Reshaping a nanobody against a PIN family toxin

The surface this nanobody covered was a patch of helices and loops, mixing hydrophobic and polar side chains with a cluster of positive charges. It belonged to a putative PIN family toxin from a Bacteroidota toxin-antitoxin system. All structures and binding outcomes here were computed, and none was measured.

Target sequence: MRLILDTNVLVSANIQRSYPYFIVDRVFVDSTLQLCISEELFAEYVEVLNREKFAKFLDFHTRAQALLRDIGTYALKFTPTTKVTLISDEPDNRLLELAETCGADYLVTGNTNDFKMTEYKGTKIVSPKEFFEVLNR

Starting nanobody: QVQLQESGGGLVQAGGSLRLSCAASGSIDSNYILGWYRQAPGKQRELVAVIFGGTTNYADSVKGRFTISRDNAKNTVYLQMDSLRPEDTAVYYCNAELIDVSDPDYWGQGTQVTVSS

Predicted structure:
């Protein structure tokens, strides 16, 4: 199973032990799950998780650096060749470009309402709670 | 759009207690980081407390005296302030921000807390 994680899932996972945390934790121990990234998505992960504003949460950046190291080591890397302009927010369009390129089964996002659809070319767009329910069926 | 309205400020004697409320209009879901900030005259605005899901953090100056909490059913965040000191005198602001990288912060207009000796 190939999945893409929106950056807000990684942010939430580094703040609290809830569905985003459990999904991220599972990705690195379950060999049936393959996290997919692009250079652009990984650059976004690095930029966002290093923002000073998250210092208000205890030990956030320590956990974020460990997470970024694991993603950089273990994620499947792709180079999207198509351009998507379905959504006004360019980072969200890049998630759909990656999904098409890698044949992702799921795109997990905390903000499913920012997408205009629940499925894009075979990729299901789901919340962390919805995806966690998929994993435990 | 999120609109925030603080209430519960006022004048209180040192050692007293006060509970601030921040009511949100619009949809605030579990993706919002909620916080209380304060600004005393002549000082910069500083973080007092933050909550996201079940995780909280506090400024060192208020740890053990202040408690942030959230009521999702009422779309409201609270700051319980106990053992108040004159140095807690400030305008208190409610803040909400989505964990999404592109969304702006939302701020209330503030509520005055004055702690007398």

At the start, the binder's I33, V50 and F52 gathered around target F57, and its E97 formed salt bridges with target K53 and K56. Further along the CDR3 loop, I99 rested against target N8 and V11. Each design below made swaps in the baseline, the best binder up to that point.

Predicted engagement of the target waned with I33L and L98I. In CDR1, the new leucine kept target F57 and also reached K56, while position 98 in CDR3 gained a backbone hydrogen bond to target K53. Binder V101 lost target V48, but the contacts offered no clear explanation for the decline. Neither swap was kept.

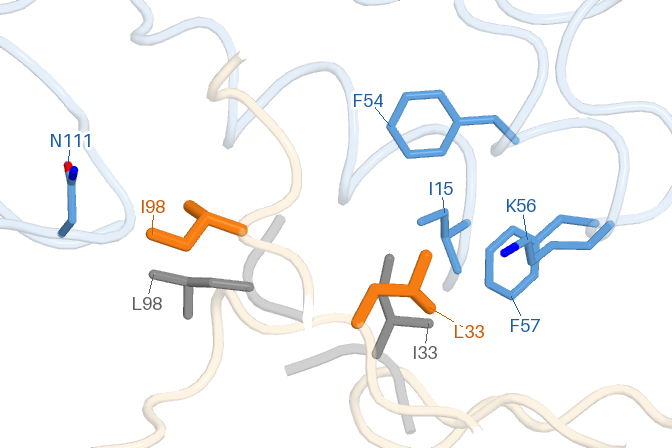
I33L and L98I near target F54, K56 and F57, with old side chains in gray, new ones in orange and target residues in blue. Throughout, dashed lines are the polar contacts of just the one model drawn; the text goes by what most predictions agree on, which may be fewer bonds.

For N31L with V101S, the predicted call was enhanced binding. In CDR1, N31 had hydrogen bonded to the backbone of target G110, whereas leucine lay against N8, G110 and N111. In CDR3, serine gave up valine's contact with target V48 but kept the backbone bond to R51. Leucine's broader packing may have outweighed the lost bond, though the swaps were not tested separately. This design became the baseline.

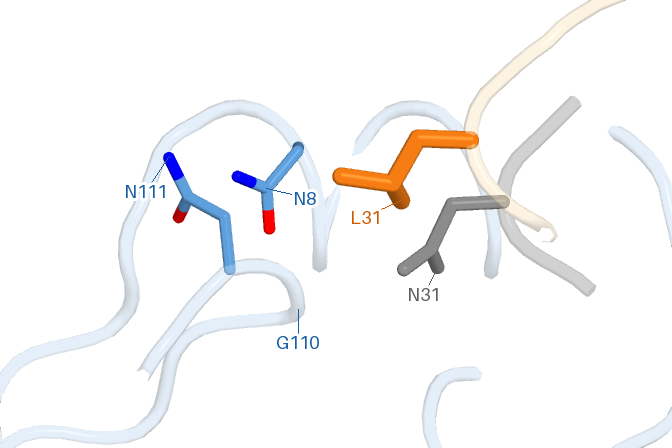
N31L beside target N8, G110 and N111.

The model's guess was that I33Y with G53L greatly weakened binding. I33 had nestled against target F54 and F57, and G53 in CDR2 had grazed target Q16. No reliable bound arrangement emerged, so crowding by the larger side chains was only a possible cause. The baseline stood.

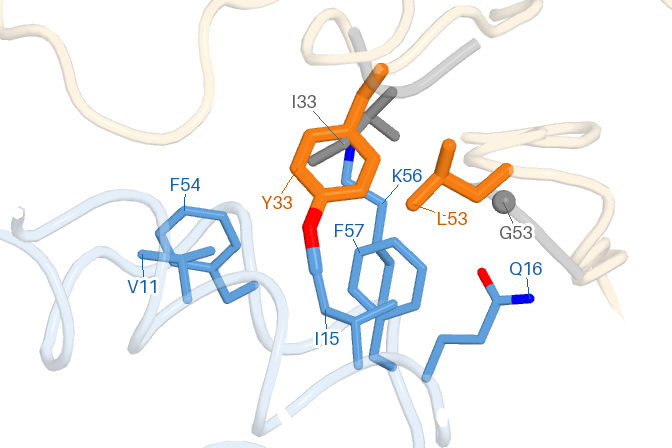
I33Y and G53L with target Q16, F54 and F57.

With I33D and G53H, modelled engagement fell sharply. Aspartate formed a salt bridge with target K56 but lost F54, and histidine leaned on target Q16. Meanwhile, binder Y37 lost its hydrogen bond to K56, and binder F52 and G54 let go of Q16. The new contacts seemed to come at the expense of established ones, and both swaps were dropped.

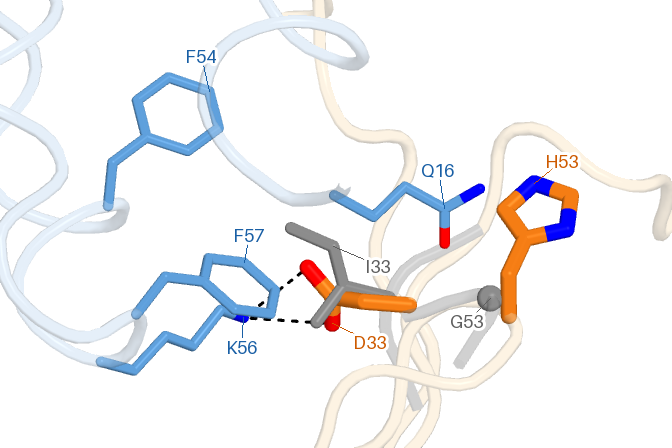
I33D and G53H among target Q16, F54, K56 and F57.

Next came T55F in CDR2 and E97Y in CDR3, and the prediction was much weaker binding. T55 had touched target I15 and hydrogen bonded to its backbone, while E97 had paired with target K53 and K56. Phenylalanine lacks the hydroxyl and tyrosine the charge for those roles, though there was no trustworthy structure to confirm this reading. The design was discarded.

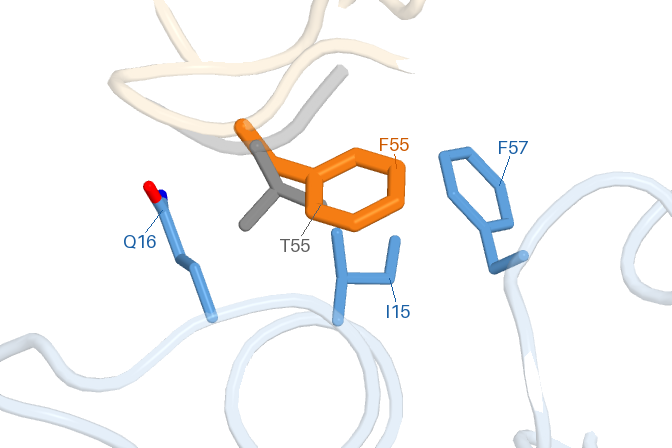
T55F near target I15, Q16 and F57.

The CDR3 swaps I99M and S102D were expected to weaken binding. Methionine retained isoleucine's contacts with target N8 and V11, adding S12 and a backbone bond to K53. Position 102 only brushed target R51 either way. These contacts did not account for the loss, and the baseline stayed.

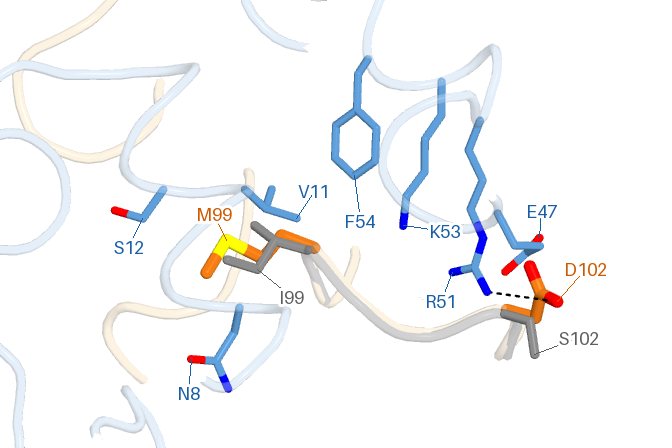
I99M and S102D with target N8, V11, S12 and R51.

Computed engagement dropped steeply with V50H and L98E. In CDR2, histidine still met target K56 and F57, and position 98 kept its backbone bond to target K53. However, the binder's I33, Y37 and F52 lost target F54, K56 and F57, respectively. A larger, more polar ring may have disturbed this cluster. Neither swap survived.

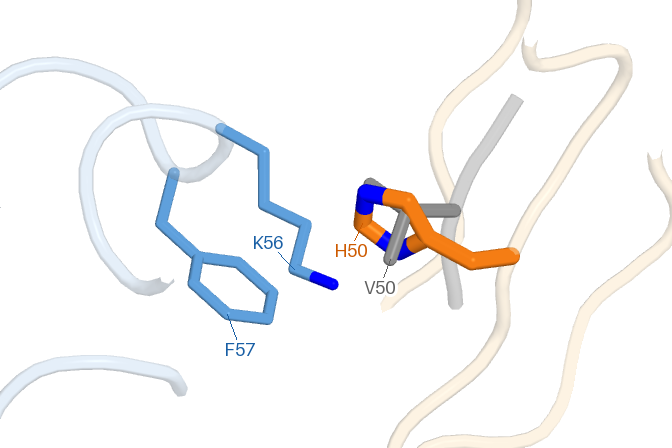
V50H beside target K56 and F57.

For I33L with D100H, the predicted call was greatly reduced binding. Leucine traded target F54 for K56. In CDR3, histidine removed a negative charge near target D6 but forfeited aspartate's hydrogen bond to N8, which binder I99 also stopped touching. Either swap could have been responsible, and both were left behind.

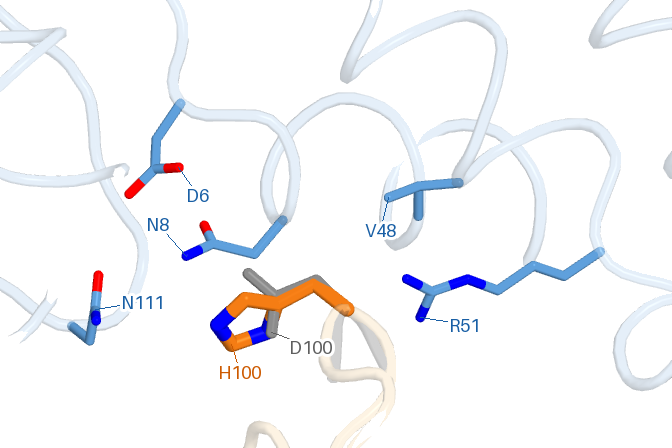
D100H near target D6, N8 and R51.

The model suggested that I99E with D100E weakened binding severely. E99 added a hydrogen bond to target S12, and E100 made further bonds to target N8 and R51. Yet E99 put a charge against hydrophobic target V11, and E100 lay near target E44 as well as D6. Charge burial and repulsion plausibly cost more than the bonds returned. The baseline held.

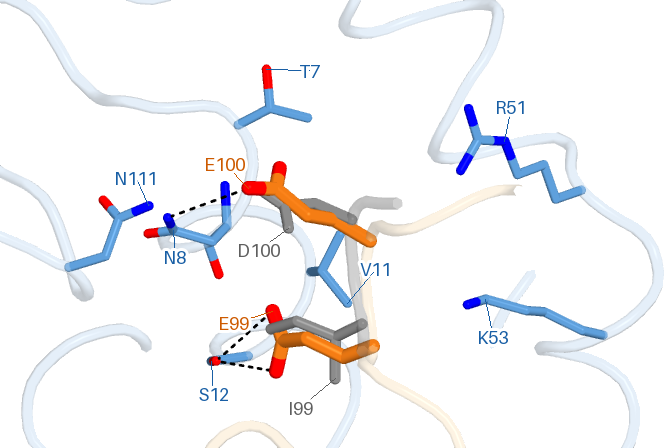
I99E and D100E with target N8, V11, S12 and R51.

Predicted engagement waned markedly with the CDR2 swaps F52Y and T55D. Tyrosine preserved the ring's contacts with target S12, I15, Q16 and F57 and added a hydrogen bond to S12. Aspartate touched Q16 but lost both of threonine's interactions with I15, and binder G54 lost its bond to Q16. A loosened CDR2 was a likely cause, and the design was set aside.

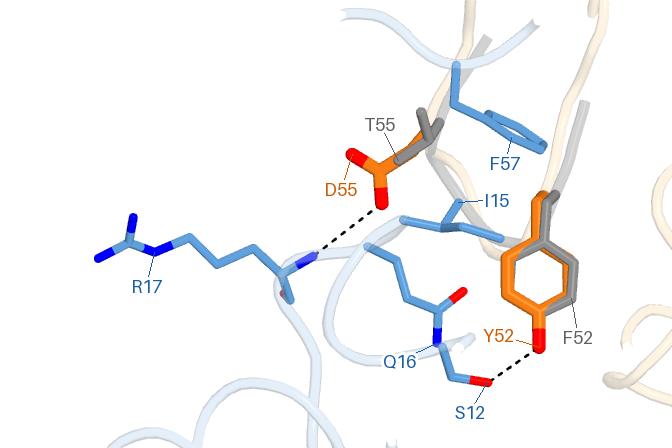
F52Y and T55D against target S12, I15, Q16 and F57.

Then came T55P with I99L, predicted to reduce binding. Proline, which cannot donate a hydrogen bond, lost target I15 and found no lasting partner. Leucine kept target N8 and V11 and added S12, but elsewhere binder I33 and F52 slipped off target F54 and F57, respectively. The losses may have outweighed the gains, and neither swap was retained.

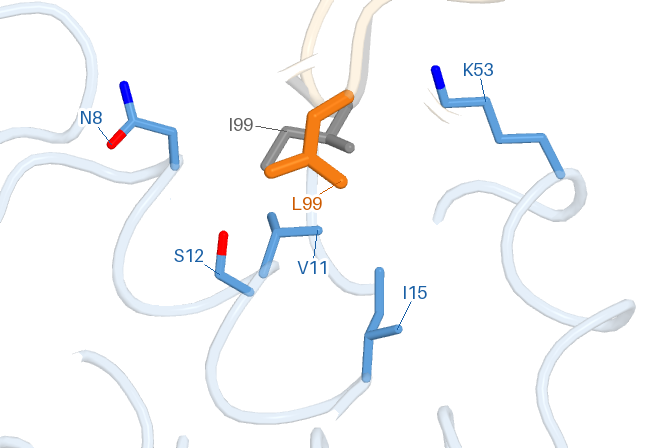
I99L near target N8, V11 and S12.

The model's guess was that G54R with S102D left binding about the same. Position 54 in CDR2 bonded to target Q16 through its backbone, which arginine could do just as glycine had. D102 settled against target R51 but also approached the negative E47, perhaps an even trade. The baseline was unchanged.

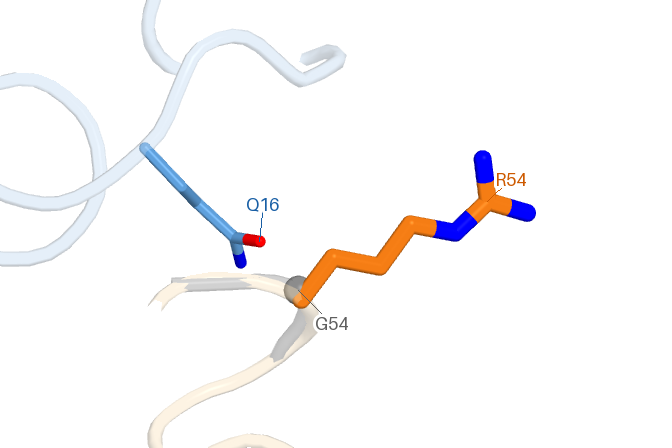
G54R beside target Q16.

Modelled engagement intensified with S101V and P104R, both in CDR3. The restored valine kept the backbone bond to target R51 and added packing against E44, V48 and P91. R104 only skimmed target K53, where proline had made no stable contact, but neighboring binder D103 now rested on R51. Either added packing or a shifted loop could have helped. This design became the baseline.

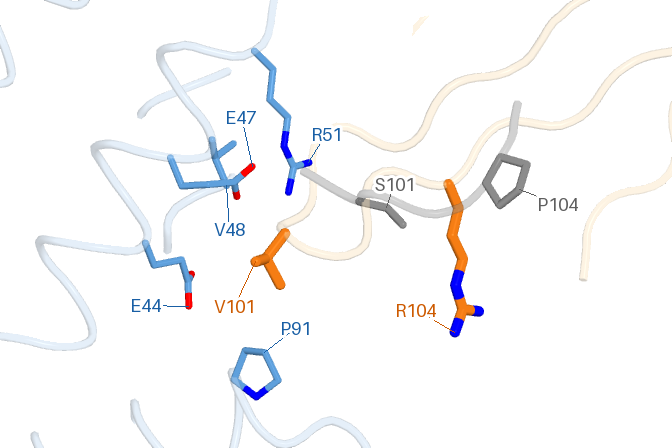
S101V and P104R with target E44, V48, R51 and P91.

For the CDR2 swaps V50P and G53S, the predicted call was essentially unchanged binding. Proline covered target K56 and F57 as valine had. Serine gained a hydrogen bond to target Q16, while binder G54 and T55 lost theirs to target Q16 and I15. The changes seemed to cancel, and the baseline stayed.

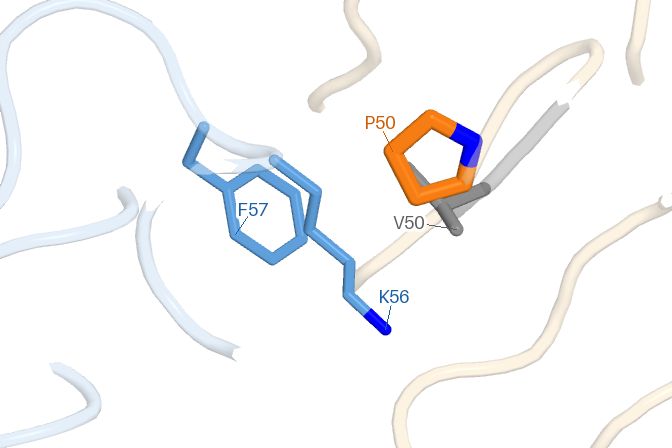
V50P beside target K56 and F57.

The model's guess was that V101E with D103F made binding far weaker. In CDR3, glutamate lost target V48 and sat near the target's acidic E44 and D89. Phenylalanine touched target R51 and K53 but could not replace aspartate's salt bridges to them, and binder L98 lost its backbone bond to K53. Both swaps appeared to spoil the charge match, and both were dropped.

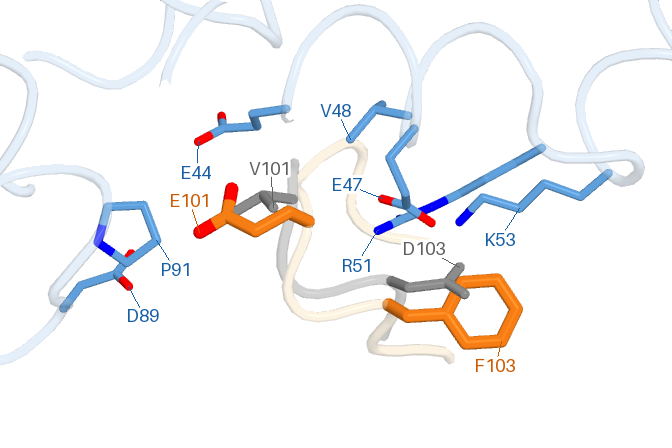
V101E and D103F among target E44, R51, K53 and D89.

With F52K and I99M, computed engagement fell heavily. Lysine still touched target I15 and F57 and hydrogen bonded to Q16, but lost the ring's packing against S12 and Q16. Methionine held only target V11, giving up N8 and S12. Thinner packing at both sites probably explained the fall, and neither swap was kept.

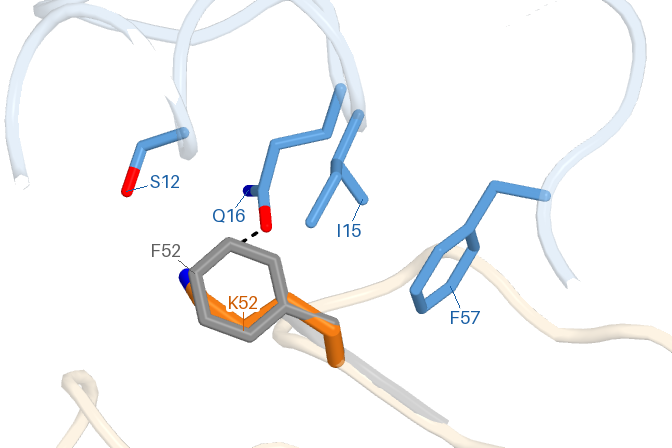
F52K with target S12, I15, Q16 and F57.

For D29N with V101S, the predicted call was no real change in binding. Position 29 in CDR1 had no persistent target contact in either form. Serine lost target V48 and P91 but kept E44 and the backbone bond to R51, suggesting that valine's extra packing was dispensable. The baseline stood.

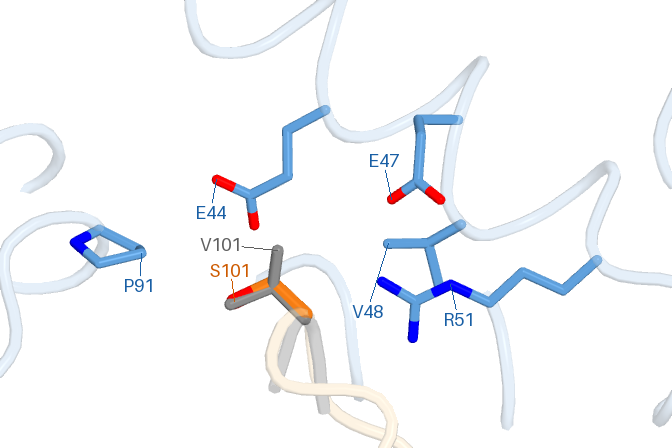
V101S near target E44, V48, R51 and P91.

The best design was therefore the one made by S101V and P104R. With position 101 back to valine, it differed from the start only by N31L and P104R, and its predicted binding was far better.

Final nanobody: QVQLQESGGGLVQAGGSLRLSCAASGSIDSLYILGWYRQAPGKQRELVAVIFGGTTNYADSVKGRFTISRDNAKNTVYLQMDSLRPEDTAVYYCNAELIDVSDRDYWGQGTQVTVSS

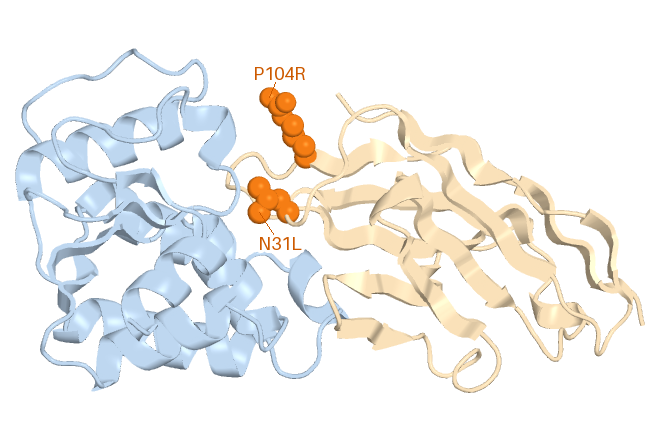
The final complex, with the target in pale blue, the binder in pale orange, and N31L and P104R as orange spheres.

Because swaps came in pairs, lessons about single positions remained inferences. The predictions favored hydrophobic side chains around target F57: isoleucine at binder position 33, something compact at 50 and phenylalanine at 52, with T55 bonding to target I15. They favored binder L31 and I99 near target N8, acidic residues at 97 and 103 facing target R51, K53 and K56, and aspartate at 100. A small, uncharged residue suited 101, and arginine at 104 accompanied a gain despite little direct contact. They disfavored extra bulk or charge in the hydrophobic cluster, glutamate near target D6, E44 and D89, and new hydrogen bonds bought at the cost of existing packing.